# Fitting a nanobody to a helix-and-loop site

This site asks a binder to cover exposed aromatic and aliphatic groups on helices while also accommodating a loop region that carries acidic side chains. Glycines along the helices leave stretches with little but backbone to touch. The target is a nucleotidyltransferase substrate binding protein from Gammaproteobacteria, possibly a single domain of it, and the binder is a nanobody (VHH).

Target sequence: MIDYSDFENSLKNLQRYHEAYKGGKHLADSNDLEELAQMGLIQSFEVCYETILKALRRHLTEDLGVTDPGNGAKLMFRTAGDNGLLSKNLDRWLNYVDARNTTSHDYSLEKLLYVLELIPKFIADAIELYQAVTGIEWES

Starting nanobody: EVQLVESGGGLVQAGESLRLSCAASGSIADVNITGWYRQPPGKQREGVAAIIGPDLAVYAESVKGRFAISKANAKNTVYLQMNSLRPEDTAVYYCKVDTKRGSYWGQGTQVTVSS

Co-folded model of the target and the binder:
Amino acid sequence: MIDYSDFENSLKNLQRYHEAYKGGKHLADSNDLEELAQMGLIQSFEVCYETILKALRRHLTEDLGVTDPGNGAKLMFRTAGDNGLLSKNLDRWLNYVDARNTTSHDYSLEKLLYVLELIPKFIADAIELYQAVTGIEWES
Amino acid sequence: EVQLVESGGGLVQAGESLRLSCAASGSIADVNITGWYRQPPGKQREGVAAIIGPDLAVYAESVKGRFAISKANAKNTVYLQMNSLRPEDTAVYYCKVDTKRGSYWGQGTQVTVSS
């Protein structure tokens, strides 16, 4: 039986941190804590993304019997889509792969803001994937 | 309105530790962002560490691995544990909380690290 707790916990954390970030009144007193908070959100996104990749690979191989889910993240998500796990969201998942690669290489402000804009949609899509692989309804 | 009072500053030698406290007049359980700033002599105030929501701690690169931020909601207190202090850590340290209603600052506490 696959342990989905890392996926579940990292997604809960990302959701909570994103809501706290948006809920806080970020007055223009200083950009330094804003920047630190943004880096923290991106780190939380990275953690959640990696737990998804690990859980998805195990689900495809152990529960669905896929012998070769693909080498690399994009092929794995394409395989997940072929197995009905992503609804119609494959293109968005491929964008999240690109976003994750961006956070590994270059921290320009433009790229950071792009990744931050994806986080709300990533959370929604990750909830759908969680429900698809576990059969458990997400409780916020 | 939340009032914040910092304490725990003082004069220490390089390599020593200090723990700063920031006592809040009201509950900090629901604050969105809690943080510490510092103002070195002759320089602009800079961010040191923050907690996002309940427990996501983030740090400026210059203090990562040496400083630890925490909060004790039952005591309405935010802490900054400062280890392996260096002369360049000399500053007035301020705590700040961001809520949905506004941002609130403490009055500051002086930390002086001698070589």
């Amino acid at each position: 039986m696959i342990d989905y707790s890392d996926f579940e916990n990292s997604l809960k954390n990302l959701q909570r941190y994103h809501e706290a970030y948006k809920g806080g009144k970020h007055l223009a007193d200083s950009n330094d804590l804003e920047e630190l908070a943004q880096m923290g959100l991106i780190q939380s996104f990275e953690v959640c993304y990696e737990t998804i990749l690990k859980a998805l690979r195990r689900h495809l191989t152990e529960d669905l019997g896929v012998t070769d889910p693909g080498n690399g993240a994009k092929l794995m998500f394409r395989t997940a889509g072929d197995n009905g796990l992503l609804s119609k969201n494959l293109d968005r998942w491929l964008n999240y792969v690109d976003a994750r690669n961006t956070t590994s290489h270059d921290y320009s402000l433009e790229k950071l803001l792009y990744v931050l804009e994806l986080i709300p949609k990533f959370i929604a899509d990750a909830i759908e994937l969680y429900q698809a692989v576990t059969g458990i309804e997400w409780e916020s | 309105e939340v009032q914040l009072v910092e304490s725990g500053g003082g004069l220490v030698q390089a390599g020593e530790s200090l723990r700063l406290s920031c006592a809040a007049s009201g509950s900090i359980a629901d604050v969105n962002i809690t943080g510490w700033y510092r103002q070195p002599p002759g320089k602009q105030r800079e961010g040191v560490a923050a907690i996002i929501g309940p427990d996501l701690a983030v740090y400026a690169e210059s203090v990562k691995g040496r400083f630890a931020i925490s909060k004790a909601n039952a005591k309405n207190t935010v802490y900054l544990q400062m280890n392996s202090l260096r002369p360049e850590d000399t500053a007035v340290y301020y705590c700040k909380v961001d809520t949905k209603r506004g941002s609130y600052w403490g009055q500051g506490t002086q930390v002086t690290v001698s070589s």

All structures and binding outcomes here come from computation, and none from measurement. Numbering is sequential along each chain and follows no antibody scheme. Each trial makes substitutions in the nanobody's parent sequence, the best design so far, and is compared with it.

## Trial 1: L56D/Y59F

L56D/Y59F ranks far lower than the parent sequence. In CDR2, L56 rests against target Y17 and G40, while Y59 only grazes target L36. The variant has no reliably predicted binding position. Placing a carboxylate at a nonpolar contact is a plausible cause, though the substitutions are not tested separately.

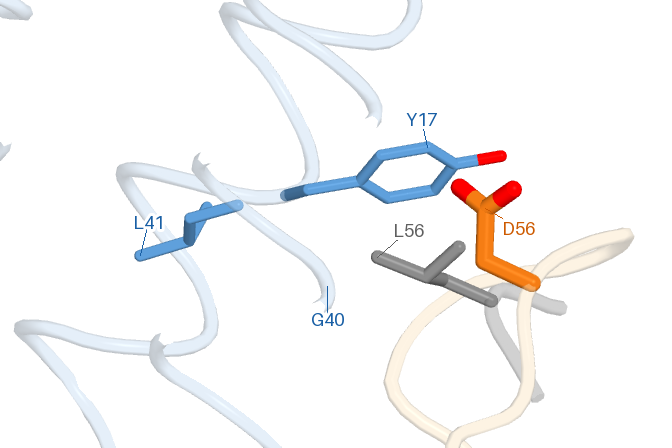
L56D overlaid on the parent pose near target Y17, G40 and L41, with the old side chain gray, the new one orange and target residues blue. Dashes in these pictures mark polar contacts in a single prediction; the text follows the consensus of the predictions, so the two can differ.

## Trial 2: I52L/G102A

I52L/G102A is superior by the score. In CDR2, I52 contacts target A37; leucine keeps that contact and also reaches target Y17, A20 and Y21. Moving the branch point away from the backbone may let it fit these rings better. In CDR3, G102 has no stable contact, and alanine just brushes target L27. Both substitutions enter the parent sequence.

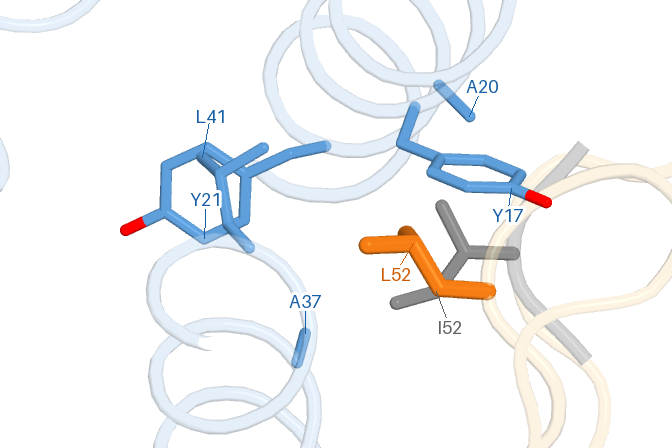
I52L beside target Y17, A20, Y21 and A37.

## Trial 3: I33F/L52I

With I33F/L52I, the design ranks far lower. Phenylalanine at CDR1 position 33 keeps the contact with target L33 and adds target L27, but I52 retreats to target A37 alone. Binder N32 and K96 gain hydrogen bonds to the backbone of target G23 and H26, respectively. These gains may be outweighed by the lost tyrosine contacts or by the bulk of F33.

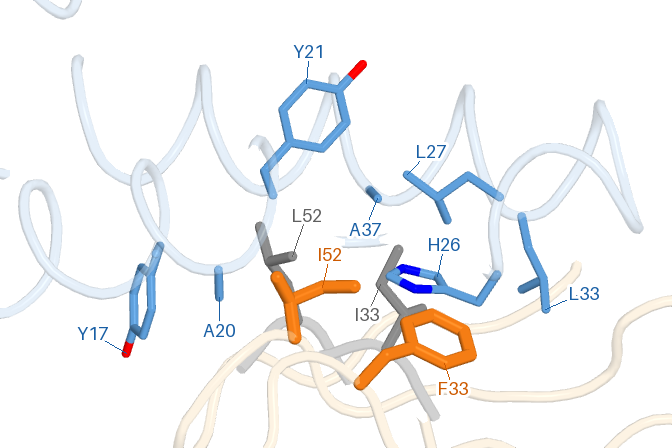
L52I and I33F with target Y17, Y21, L27, L33 and A37.

## Trial 4: I33R/L56I

I33R/L56I is far inferior by the score. In the parent sequence, I33 meets target L33, and L56 meets target Y17 and G40. The variant cannot be placed with confidence. Arginine brings charge to one nonpolar contact and isoleucine reshapes the other, so either could be responsible.

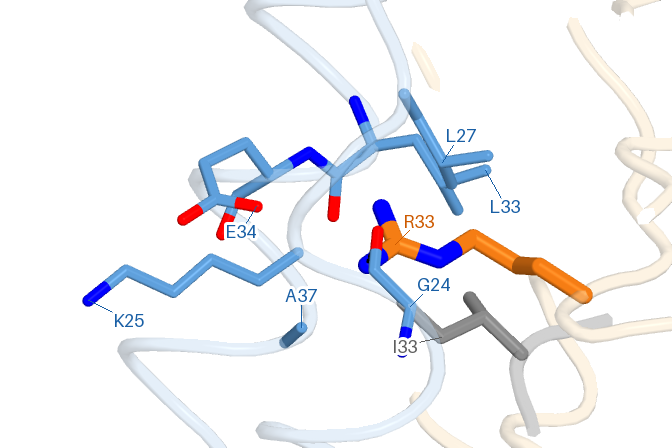
I33R near target G24, L27, L33 and A37.

## Trial 5: G35F/A102Y

The G35F/A102Y variant ranks much lower. G35 in CDR1 lightly touches target L33, as A102 does target L27. With aromatic rings at both positions, no dependable complex emerges, perhaps because there is too little room for them.

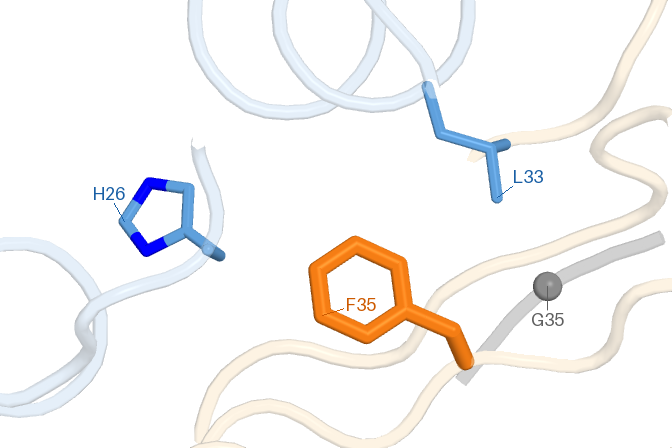
G35F beside target H26 and L33.

## Trial 6: L56P/A102S

By the score, L56P/A102S is greatly inferior. Proline replaces the leucine lying against target Y17 and G40 and constrains the CDR2 backbone, while serine adds a hydroxyl near target L27. The variant's placement is uncertain, so suspicion falls on proline only because it disturbs the more substantial contact.

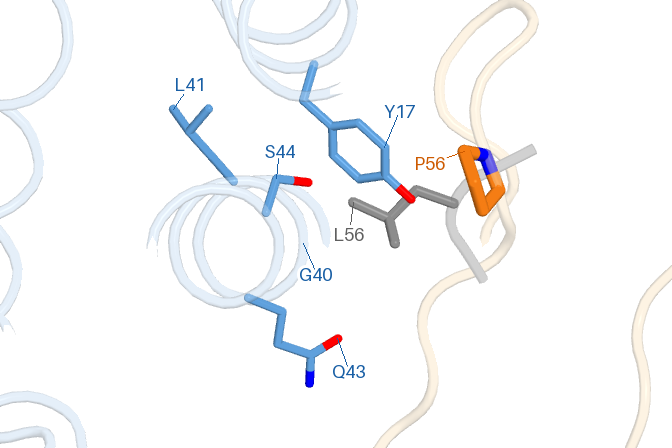
L56P near target Y17, G40 and L41.

## Trial 7: A50E/A57K

A50E/A57K ranks far lower. Within CDR2, A50 skims target L33 and L36, and A57 has no lasting contact. No trustworthy pose is found for the variant. A larger, charged side chain at position 50 would probably sit poorly against those leucines.

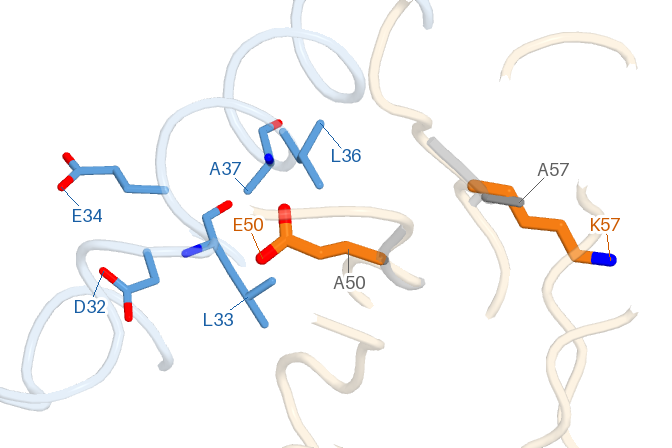
A50E and A57K overlaid on the parent pose near target D32, L33 and L36.

## Trial 8: T34M/D98L

T34M/D98L proves far inferior by the score. CDR1 position 34 makes no consistent target contact with either side chain. In CDR3, D98 lies against target L27, whereas leucine meets target A28 and L33. Binder N32 also loses target A20, and P54 loses target Y17, suggesting a shift that extends beyond the substituted positions.

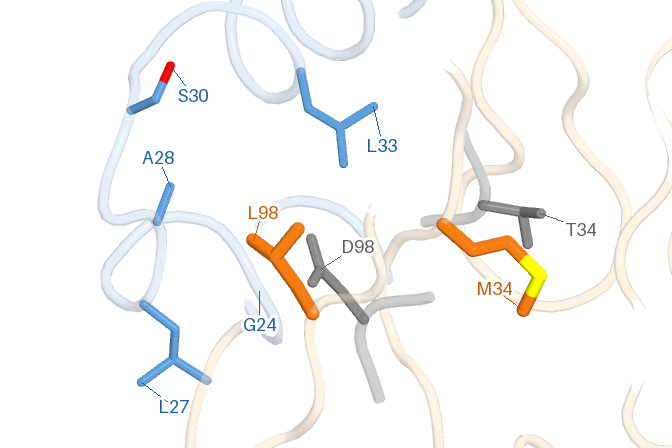
D98L and T34M with target L27, A28 and L33.

## Trial 9: I33R/P54K

The design carrying I33R/P54K ranks far lower. Long cationic side chains replace I33, which contacts target L33, and CDR2 residue P54, which contacts target Y17. The cost of stripping water from these charges may matter, but the predicted complex is too uncertain to show it.

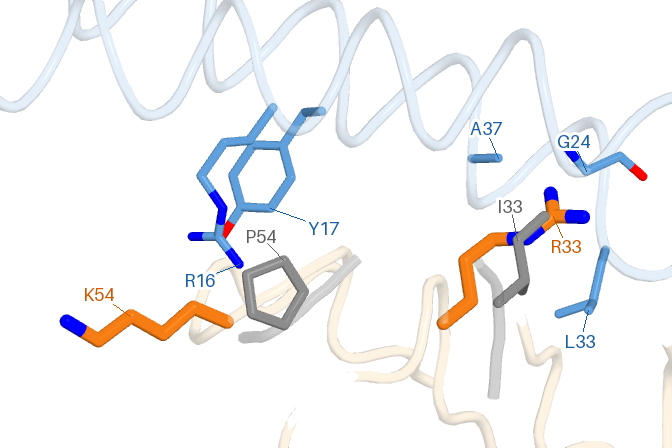
I33R and P54K with target R16, Y17, L33 and A37.

## Trial 10: D55E/V58L

D55E/V58L is inferior by the score, and by a wide margin. In CDR2, D55 hydrogen-bonds to target Y17 and V58 sits against target L36. Both substitutions preserve chemical character while adding a carbon, yet the variant has no reliable pose. Side-chain length may be tightly constrained at one or both positions.

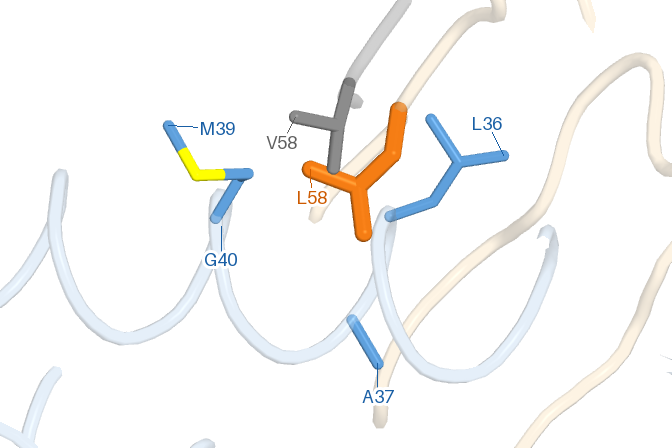
V58L beside target L36, M39 and G40.

## Trial 11: L52M/K96S

L52M/K96S ranks much lower. Methionine retains leucine's contacts with target Y17, Y21 and A37 but loses A20. In CDR3, K96 lightly touches target D29, S30 and L33, while serine makes no steady contact. Removing a positive charge near the acidic loop may add to a poorer fit at position 52.

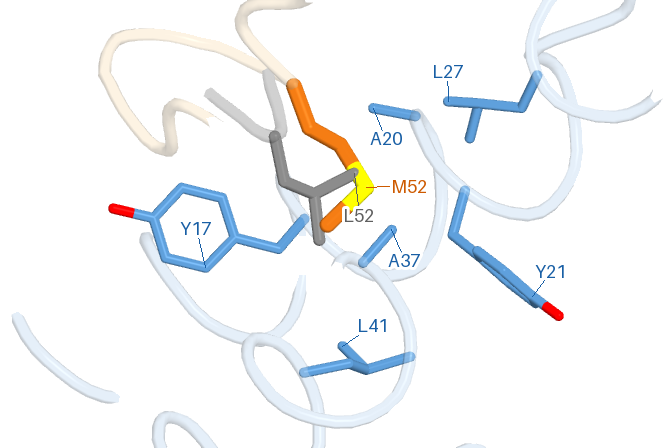
L52M among target Y17, A20, Y21 and A37.

## Trial 12: L52E/S103L

With L52E/S103L, the design is far inferior by the score. Glutamate puts a charge where L52 nestles among target Y17, A20, Y21 and A37, and leucine enlarges CDR3 residue S103, which rests on target L27. The variant cannot be positioned reliably; burial of the charge is a likely obstacle.

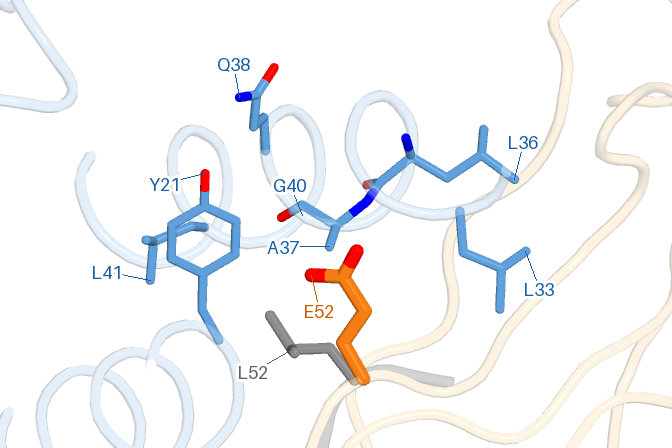
L52E overlaid on the parent pose near target Y21, A37 and L41.

## Trial 13: Y59I/K100L

Y59I/K100L ranks lower. Position 59 grazes target L36 both before and after. In CDR3, K100 has no stable contact, and leucine gains only faint ones with target G23 and L27. These small differences do not explain the decline.

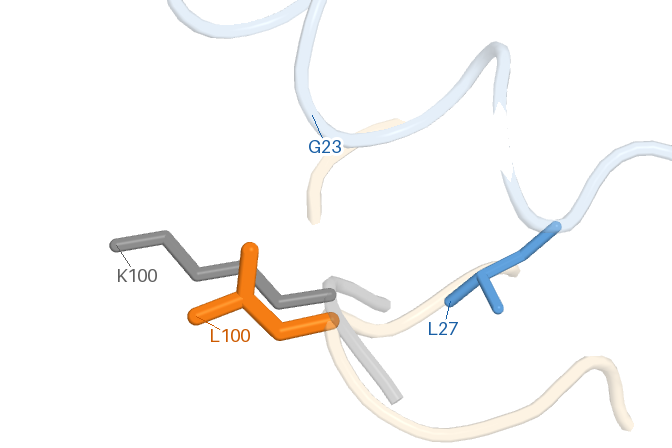
K100L near target G23 and L27.

## Trial 14: L56F/D98R

By the score, L56F/D98R is far inferior. Phenylalanine keeps leucine's contacts with target Y17 and G40. Position 98 trades target L27 for G24 and hydrogen-bonds to the backbone of target Y21 and G23. Meanwhile, binder N32 loses target G24 and P54 loses target Y17, so the larger side chains may be displacing their neighbours.

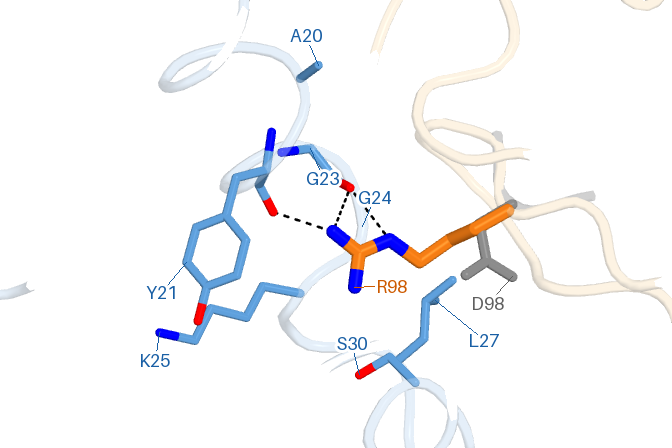
D98R with target Y21, G23, G24 and L27.

## Trial 15: P54A/D98I

P54A/D98I ranks far higher. Alanine gives up proline's contact with target Y17, and position 98 moves from target L27 to G24. Elsewhere, binder I33 gains target A37, K96 forms a salt bridge with target D32, and framework G47 makes a backbone-to-backbone hydrogen bond with that same aspartate. Binder Y37 loses target L33, and L52 loses target A37.

Removing a rigid proline and a negative charge near the acidic loop may let the nanobody settle differently. Charge removal is no guarantee, since D98L fares poorly alongside T34M, and neither substitution can take sole credit. Both join the parent sequence.

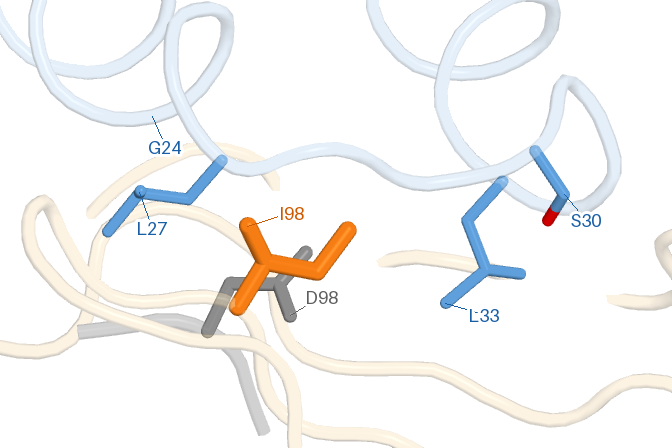
D98I with target G24, L27, S30 and L33.

## Trial 16: N32S/G35W

N32S/G35W is far inferior to the new parent sequence by the score. In CDR1, N32 hydrogen-bonds to the backbone of target A20 and lies along target A20, G23 and G24, while G35 brushes target L33. The variant yields no dependable pose. Serine may be too short to hold the helix, and tryptophan too large for its space.

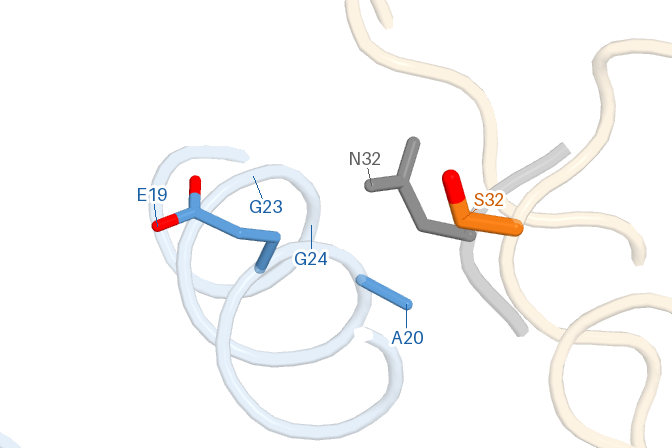
N32S overlaid on the parent pose near target A20, G23 and G24.

## Trial 17: T34L/K100I

The T34L/K100I variant ranks far lower. Position 34 keeps a slight touch on target L33, and position 100 goes from grazing target G23 and L27 to resting on G23. Binder L52, D55 and I98 gain contacts with target A37, Y17 and A28, respectively. However, G47 loses its hydrogen bond to target D32 and L52 loses target L41, which may matter more.

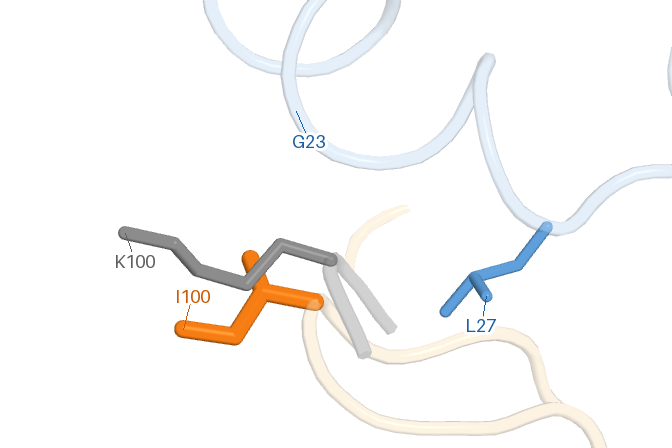
K100I near target G23 and L27.

## Trial 18: L52I/R101S

L52I/R101S is inferior by the score. Isoleucine keeps target Y17 but exchanges target A20, Y21 and L41 for A37 and G40. CDR3 position 101 only brushes target L27 in either form. Binder I98 gains target A28, while I33 loses target L33 and A37. The pattern again suggests that leucine's shape suits position 52 better.

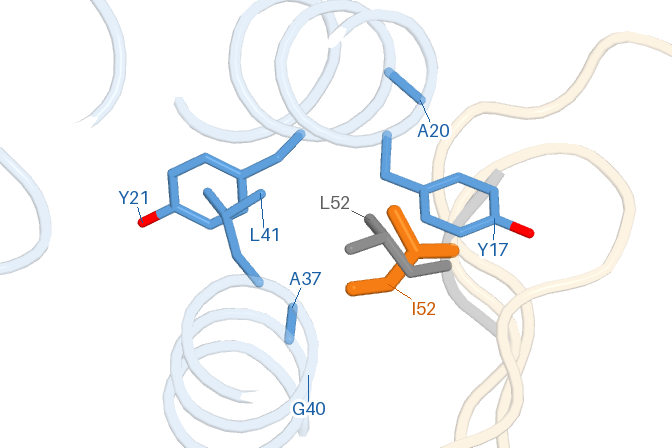
L52I among target Y17, A20, Y21, A37, G40 and L41.

## What this target wants from a binder

The best design comes from trial 15 and carries I52L/P54A/D98I/G102A. It ranks far higher than the start, and its interface is predicted with confidence.

Final nanobody: EVQLVESGGGLVQAGESLRLSCAASGSIADVNITGWYRQPPGKQREGVAAILGADLAVYAESVKGRFAISKANAKNTVYLQMNSLRPEDTAVYYCKVITKRASYWGQGTQVTVSS

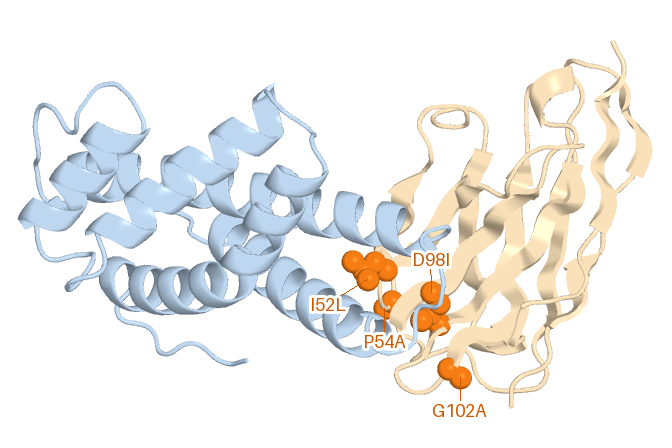
The whole final complex, with the target pale blue, the binder pale orange and side chains that differ from the start as orange spheres.

On the helices, the predictions favor aliphatic side chains of closely matched shape. Binder L52 fits against target Y17, A20, Y21 and L41, and L56 covers target Y17 and G40. Binder I33 meets target L33 and A37, A50 and V58 meet target L36, and I98, favored together with A54, rests on target G24.

Around this patch, they favor specific polar partners. Binder K96 forms salt bridges with target D29 and D32 and a hydrogen bond with target S30. Binder D55 pairs with target R16 and hydrogen-bonds to target Y17. Binder N32, G47 and S103 hydrogen-bond to the target backbone at A20, D32 and L27, respectively, and framework Y37 lies against target D32.

The predictions disfavor designs with charge at binder positions 33, 50, 52 or 56, aromatic bulk at 35, longer side chains at 55 and 58, or serine at 32 or 96. Because substitutions come in pairs, each preference is an inference. Added contacts often accompany a lower rank, so a substitution is best judged by what the whole interface gains and loses.